Q: The target is the PTS system mannitol-specific IIC component from Bacillota.

Target sequence: MKGKKIEKKISKIVVACDAGMGSSAMGASTLKNKLKQAGVDVEVVNTAIDQIPGDADLVITHESLAQRAKSHAPKAEHISIKNFIGSPVYDELVERLSK

Starting minibinder sequence: SRRDRRALRDIYEGFKNTFELIKEHPKHADRLRRDFFRDMRHLVEKVSDEGGVLRVLDRAEREAENDQQRQIVREVRRMAREVFRRMNQ

Predicted structure:
Amino acid sequence: MKGKKIEKKISKIVVACDAGMGSSAMGASTLKNKLKQAGVDVEVVNTAIDQIPGDADLVITHESLAQRAKSHAPKAEHISIKNFIGSPVYDELVERLSK
Amino acid sequence: SRRDRRALRDIYEGFKNTFELIKEHPKHADRLRRDFFRDMRHLVEKVSDEGGVLRVLDRAEREAENDQQRQIVREVRRMAREVFRRMNQ
Repeated sequence: MKGKKIEKKISKIVVACDAGMGSSAMGASTLKNKLKQAGVDVEVVNTAIDQIPGDADLVITHESLAQRAKSHAPKAEHISIKNFIGSPVYDELVERLSK
Repeated sequence: SRRDRRALRDIYEGFKNTFELIKEHPKHADRLRRDFFRDMRHLVEKVSDEGGVLRVLDRAEREAENDQQRQIVREVRRMAREVFRRMNQ
């Protein structure tokens, strides 16, 4: 019997905050630029928590909003961050997605 | 150090990216500035190389395109000087 572990392909990343502008726009723009510089073709958008699209594969939010984000988009993978500028998560994602 | 160089890069790129966002979304400038300043404070608090931070701020001020951008840099400079003053006590 063969079990294969198939990792979910990440096609759409959503950076979310309470209002959908400000913190999430800064985070989305930062991640877009880093992915572009690495040649990684993944869609990145910013939204309010309540507007996270159902096709989001990965949602990035501030840790204080993580519970709301998980409740709104339970099927997505969730990453919590402390700062939208300078988060180590962006470089970690670029490395992960460049494989 | 390598950690400081990464943080200095993030500070500089943060200015450039946020300046473009404010130009693209002028009605959100107050929220963008507030969120930006908060994140910059956290970054500056993690950097030990005060001279490096000041040089990044000098560069950002030279490259600023208007008075609003210059004022944002000057606000971060005032905050950075306060952070380093506390760290040296």

A: The structures and outcomes that follow are a model's predictions, plausible but unconfirmed by measurement.

Q: What do the binder edits R31->K and L43->F do?

A: They are predicted to impair binding, so the starting design remains the baseline. There, on the binder's second helix, R31 rests against target G22 and L43 against target G86. The variant has no reliable pose, which leaves it unclear whether the shorter lysine or the bulkier phenylalanine is responsible.

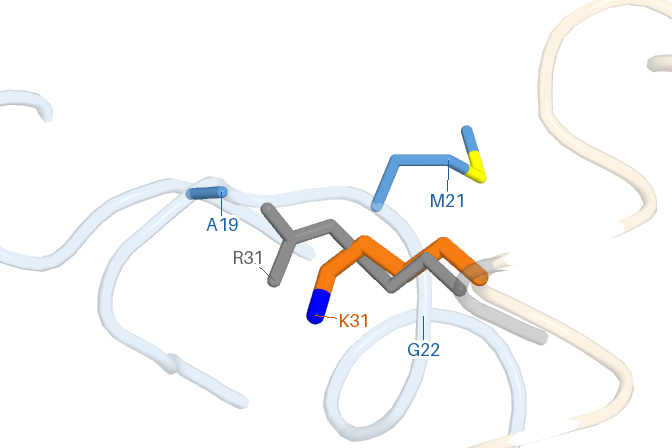
R31->K is shown with the old side chain in gray, the new one in orange, and target A19, M21 and G22 in blue. Throughout, dashed lines are the polar contacts of just the one model drawn; the text follows the consensus of the predictions, so the two can differ.

Q: How about L32->V with D39->K?

A: Predicted affinity is far lower, and the edits are dropped. Binder L32 normally touches target G22, while binder D39 hydrogen bonds to target N83 and the backbone of F84 and I85. The variant cannot be placed confidently, but a long, positive lysine seems unlikely to reproduce those bonds.

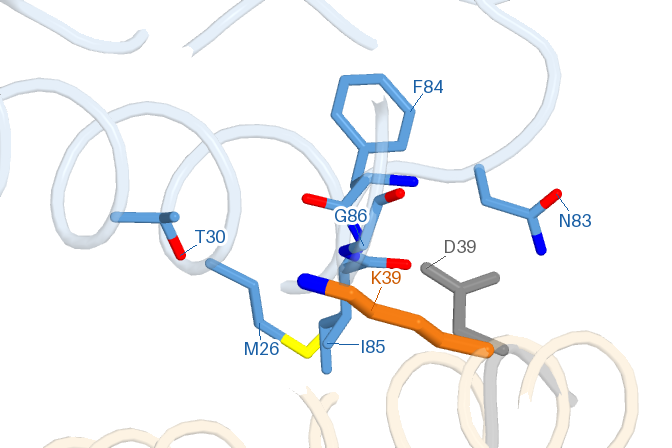
D39->K is overlaid on the baseline pose beside target N83, F84 and I85.

Q: And R31->Q with F36->Y?

A: This variant is far inferior by the score. Binder R31 meets target G22 in the baseline, and binder F36 lies against target I85. Tyrosine may bring an unwelcome hydroxyl into that nonpolar contact, though there is no dependable pose to show it.

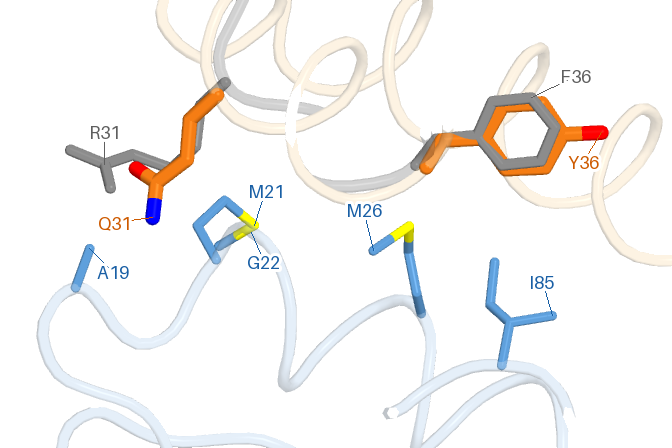
F36->Y and R31->Q appear with target G22, M26 and I85.

Q: What happens with L21->Y, F36->M and D39->T?

A: They are expected to reduce affinity sharply, and no clear binding arrangement emerges. Three contacts are at stake: binder L21, on the first helix, with target A25 and M26; binder F36 with target I85; and the hydrogen bonds of binder D39. Any of the edits could account for the loss.

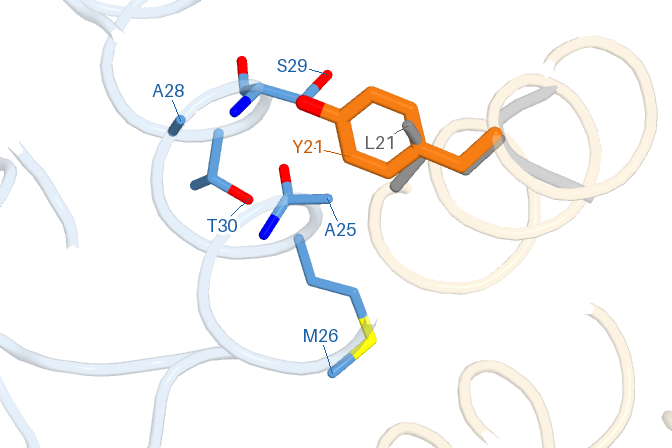
L21->Y is laid onto the baseline pose near target A25, M26 and S29.

Q: What about G14->A with L43->E?

A: The pair is predicted to improve binding and becomes the baseline. On the first helix, binder G14 only grazes target I85, whereas alanine's methyl group settles against it. Alanine also generally favors a helix more than glycine does. Binder E43 trades leucine's contact with target G86 for a hydrogen bond to N83 and packing against I85.

Elsewhere, binder N17 gains a hydrogen bond to target T30, and binder D35 meets target G22. Binder D39 bonds to target S23 but releases the backbone of F84 and I85. Neither edit can be credited alone.

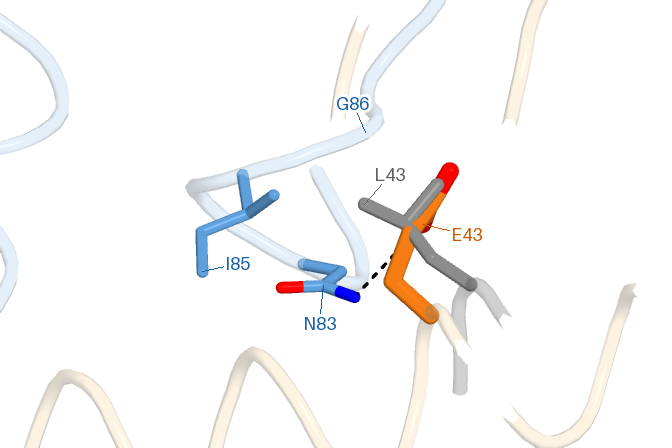
L43->E is shown with target N83, I85 and G86.

Q: From there, what do L21->M, R31->Y and E43->Q give?

A: Much lower predicted affinity, so the baseline stands. In it, binder L21 covers target A25, M26 and S29, binder R31 lies along target A19, M21 and G22, and binder E43 bonds to target N83. A rigid tyrosine might follow that surface less well than arginine, but the variant's pose is too uncertain to tell.

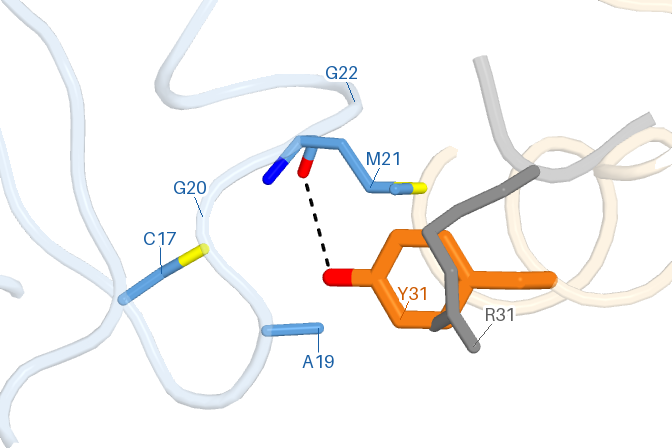
R31->Y appears beside target A19, M21 and G22.

Q: How do R6->M and A14->D fare?

A: They are predicted to impair binding severely, leaving no trustworthy pose. Methionine cannot keep the salt bridge from binder R6 to target D91, and aspartate puts a charge where binder A14 meets the nonpolar target I85. Both are plausible costs.

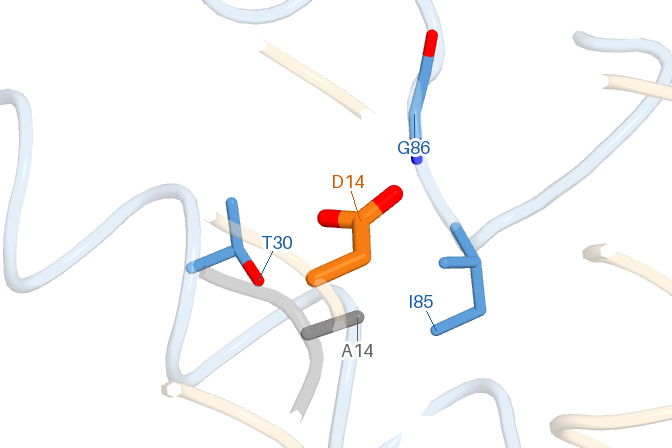
A14->D is drawn with target T30, I85 and G86.

Q: And L21->I with M40->W?

A: By the score, the variant is far inferior. Isoleucine branches closer to the backbone than binder L21, which may alter the fit against target A25, M26 and S29. Tryptophan may be too large where binder M40 touches target I85. Without a reliable pose, both remain inferences.

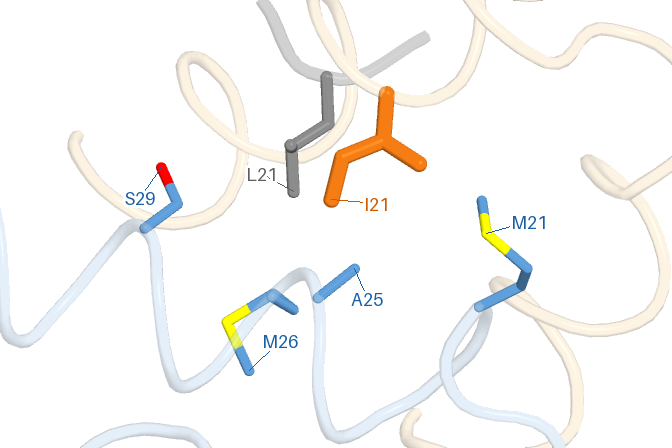
L21->I is shown near target A25, M26 and S29.

Q: What comes of T18->L, I22->L and D39->N?

A: Predicted affinity is higher, and all three edits enter the baseline. Binder N39 keeps aspartate's hydrogen bonds with target S23 and N83 and its contact with I85, and adds a bond to the backbone of target F84. An amide can donate as well as accept hydrogen bonds, which may suit this loop.

Neither new leucine contacts the target steadily, though they could act through the binder's fold. Binder D35 also gains packing with target S23, while binder L21 and L32 loosen from target S29 and G22, respectively.

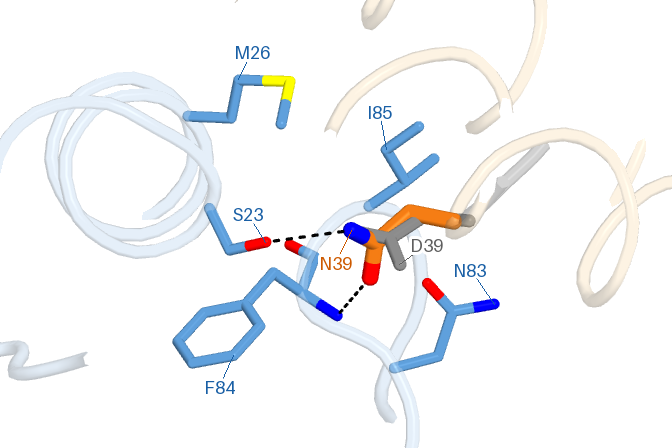
D39->N appears with target S23, N83, F84 and I85.

Q: What about H28->I with N39->Y?

A: These edits are expected to reduce affinity greatly and are not kept. Binder H28, in a loop, normally leans on target M21. The variant's placement is unresolved, but a tyrosine ring probably cannot fit where binder N39 links target S23 to N83 and F84.

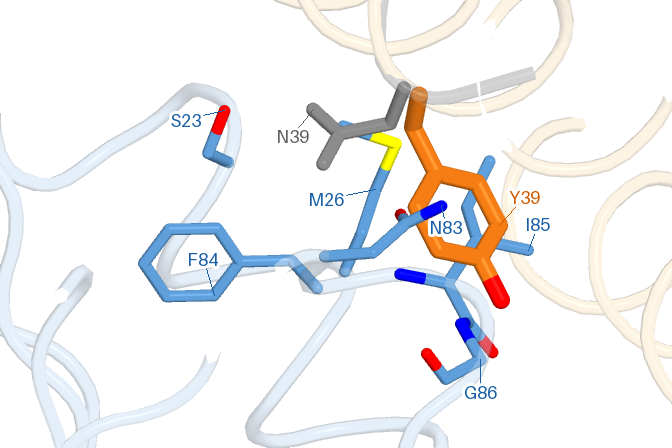
N39->Y is superimposed on the baseline pose among target S23, N83 and F84.

Q: And L32->K, R38->A and E43->D?

A: The result is far inferior by the score, with no convincing pose. Lysine adds charge where binder L32 skims target M21, G22, A25 and M26. Alanine cannot make binder R38's hydrogen bond to target S23, and aspartate may be too short to reach target N83 as binder E43 does.

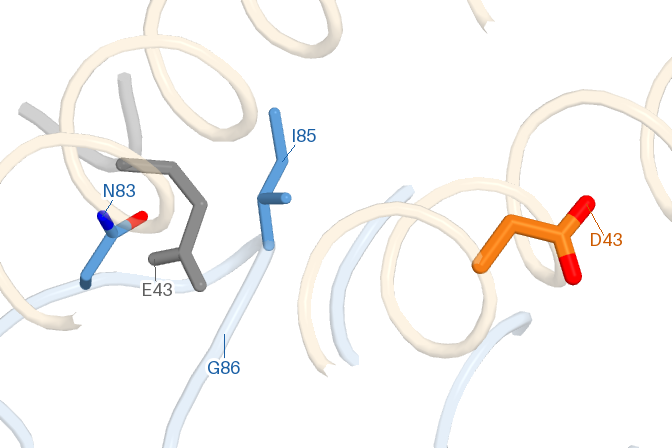
E43->D is overlaid on the baseline pose near target N83, I85 and G86.

Q: How does the combination L21->I, R31->Q and E43->K do?

A: Its predicted affinity is much lower. It alters binder L21 against target A25 and M26, shortens binder R31 against target A19 and G22, and reverses a charge beside target N83. No dependable complex is available to separate these effects.

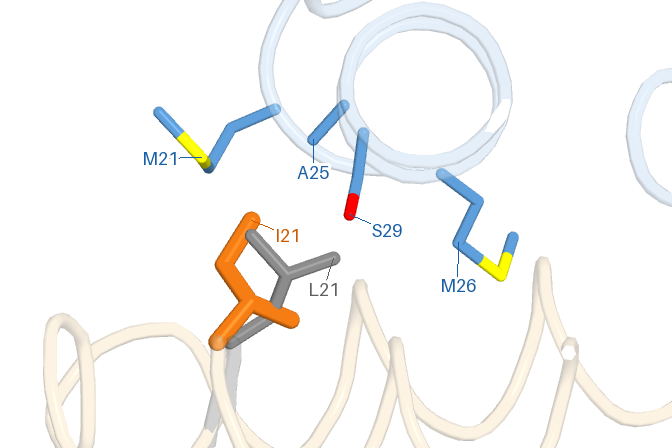
L21->I is laid onto the baseline pose beside target A25 and M26.

Q: What do H42->E and E43->L do?

A: Together they are expected to enhance affinity, and this variant becomes the baseline. The restored binder L43 gives up the hydrogen bond to target N83 and nestles against I85 and G86, a plausible match for a nonpolar side chain. Binder H42 only brushes target N83, and E42 sits just as lightly on target K82 and N83, although its charge may complement that lysine.

Binder L32 regains target G22, and binder N39 packs against target N83. In exchange, binder F36 leaves target I85, and binder K46 loses a hydrogen bond to the backbone of target G86. The earlier gain with glutamate at binder position 43 may therefore owe more to A14, though no variant isolates it.

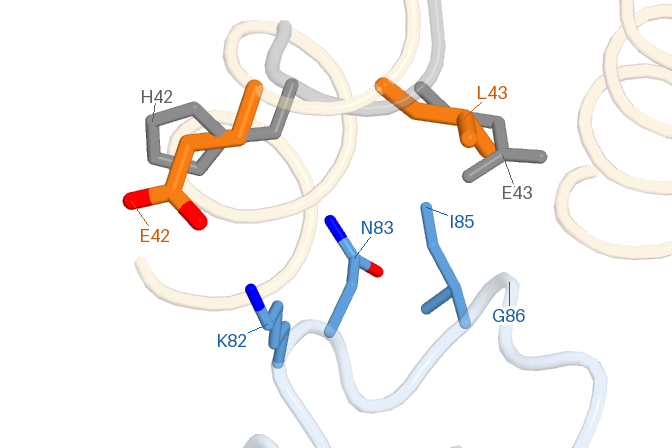
E43->L and H42->E are shown with target K82, N83, I85 and G86.

Q: What about R38->M with N39->Q?

A: Predicted affinity is essentially unchanged, so the baseline stays. Binder R38 hardly reaches target S23 at this stage, and methionine makes no steady contact. Binder Q39 preserves asparagine's hydrogen bonds and adds packing with target F84, suggesting that either amide can serve. New contacts from binder F36 to target I85, and from binder E42 and L43 to target N83, bring no clear net benefit.

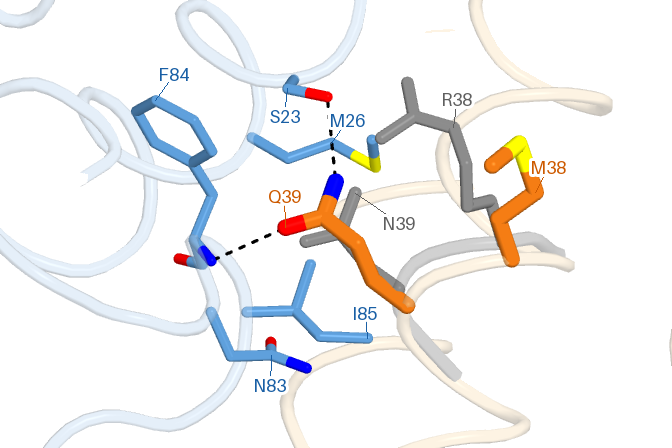
N39->Q and R38->M appear with target S23, N83, F84 and I85.

Q: And F36->M with N39->D?

A: This variant is inferior by the score. Binder F36 rests on target M26, whereas methionine only grazes M26 and I85. Binder D39 keeps its bonds to target S23 and N83 but loses the one to the F84 backbone. These losses apparently outweigh a new contact between binder L18 and target M26, again hinting at a preference for the amide.

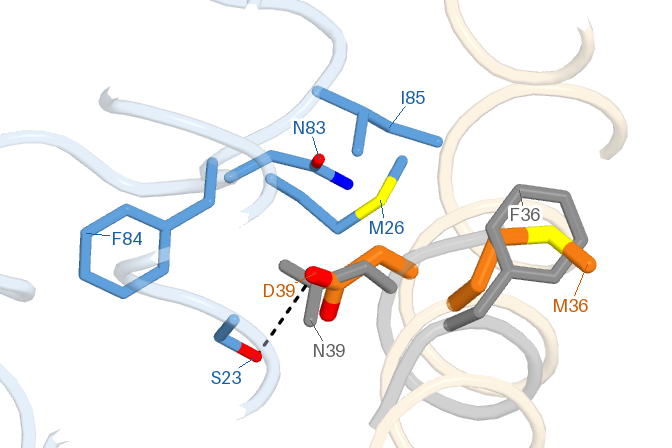
N39->D and F36->M are drawn with target S23, M26, F84 and I85.

Q: How do E42->N and L43->R compare with the baseline?

A: They are predicted to impair binding greatly, and the pose becomes uncertain. Binder E42 has only light contact with target K82 and N83, while binder L43 lies against target I85 and G86. Removing a negative charge and adding a long, positive side chain may suit neither the lysine nor that nonpolar surface.

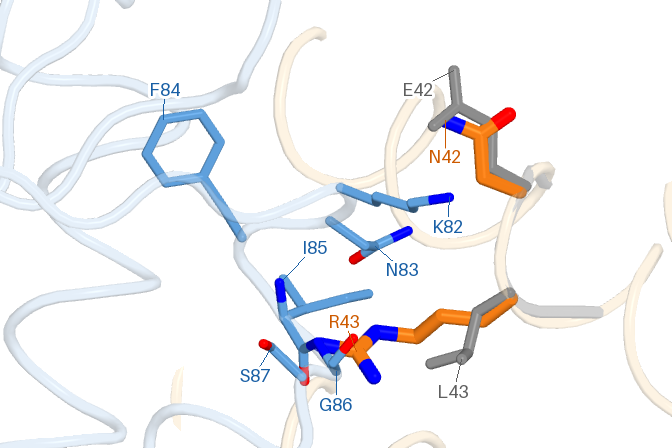
L43->R and E42->N are overlaid on the baseline pose near target K82, N83, I85 and G86.

Q: What happens with D10->L, R31->K and L32->R?

A: Predicted affinity is far lower. In the baseline, binder D10 touches target G86, binder R31 meets target A19 and G22, and binder L32 also meets G22. Arginine may be hard to accommodate at position 32, but the variant yields no reliable structure to confirm this.

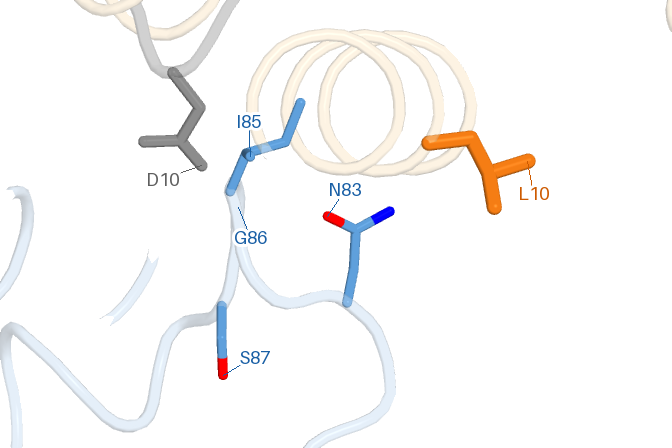
D10->L is superimposed on the baseline pose beside target I85, G86 and S87.

Q: And L21->I with L32->V?

A: The pair is expected to reduce affinity sharply and is not adopted. Binder I21 retains target A25 and M26 and adds S29, while binder V32 touches target M21 instead of G22. These contacts do not explain so large a loss. Both new side chains branch near the backbone, which could make the helices less stable.

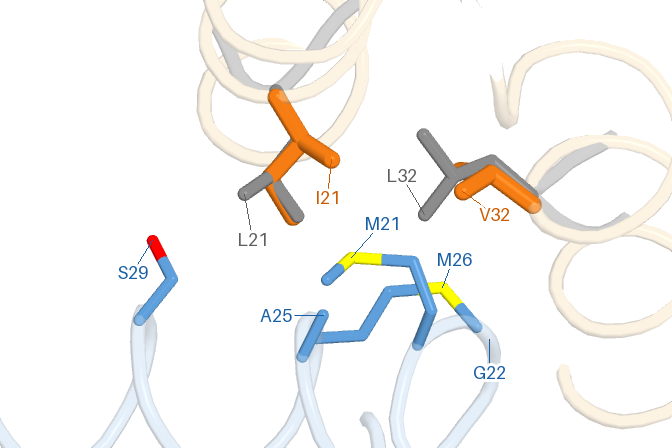
L21->I and L32->V are shown with target M21, G22, A25, M26 and S29.

Q: Which design is best overall?

A: The one carrying G14->A, T18->L, I22->L, D39->N and H42->E, with leucine back at position 43. It is far superior to the start by the score, and its interface is predicted with confidence.

Final sequence: SRRDRRALRDIYEAFKNLFELLKEHPKHADRLRRDFFRNMRELVEKVSDEGGVLRVLDRAEREAENDQQRQIVREVRRMAREVFRRMNQ

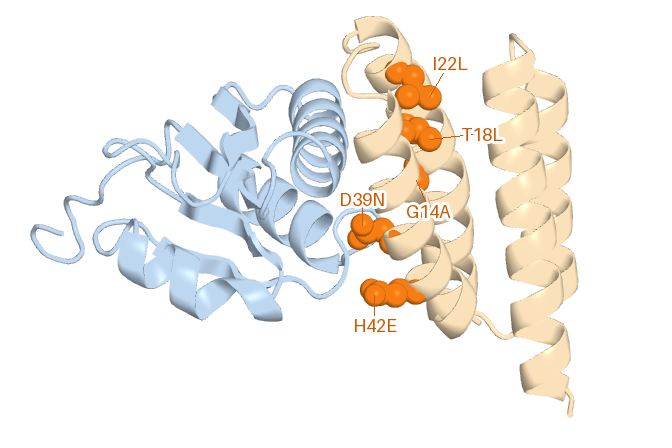
The final complex shows the target in pale blue and the binder in pale orange, with side chains that differ from the start as orange spheres.

Q: What does this target want from a binder?

A: The predictions favor two packed patches with hydrogen bonds between them. At target I85 and G86, they favor a small binder A14 and nonpolar M40 and L43, with D10 alongside. Across target A19 to M26, they favor binder leucines at 21 and 32 and an aromatic F36, bordered by H25, H28 and R31.

Between the patches, an amide at binder position 39, asparagine or apparently glutamine, links target S23, N83 and F84. Binder D35 also hydrogen bonds to target S23, and binder N17 to target T30 and N33.

The predictions disfavor binder variants with charge at 14 or 32, tryptophan at 40, lysine, threonine or tyrosine at 39, phenylalanine or positive charge at 43, or replacements for L21, R31 and F36. Every variant combines edits, so these preferences are inferred, but even swaps as conservative as leucine to isoleucine and valine can together carry a large predicted cost.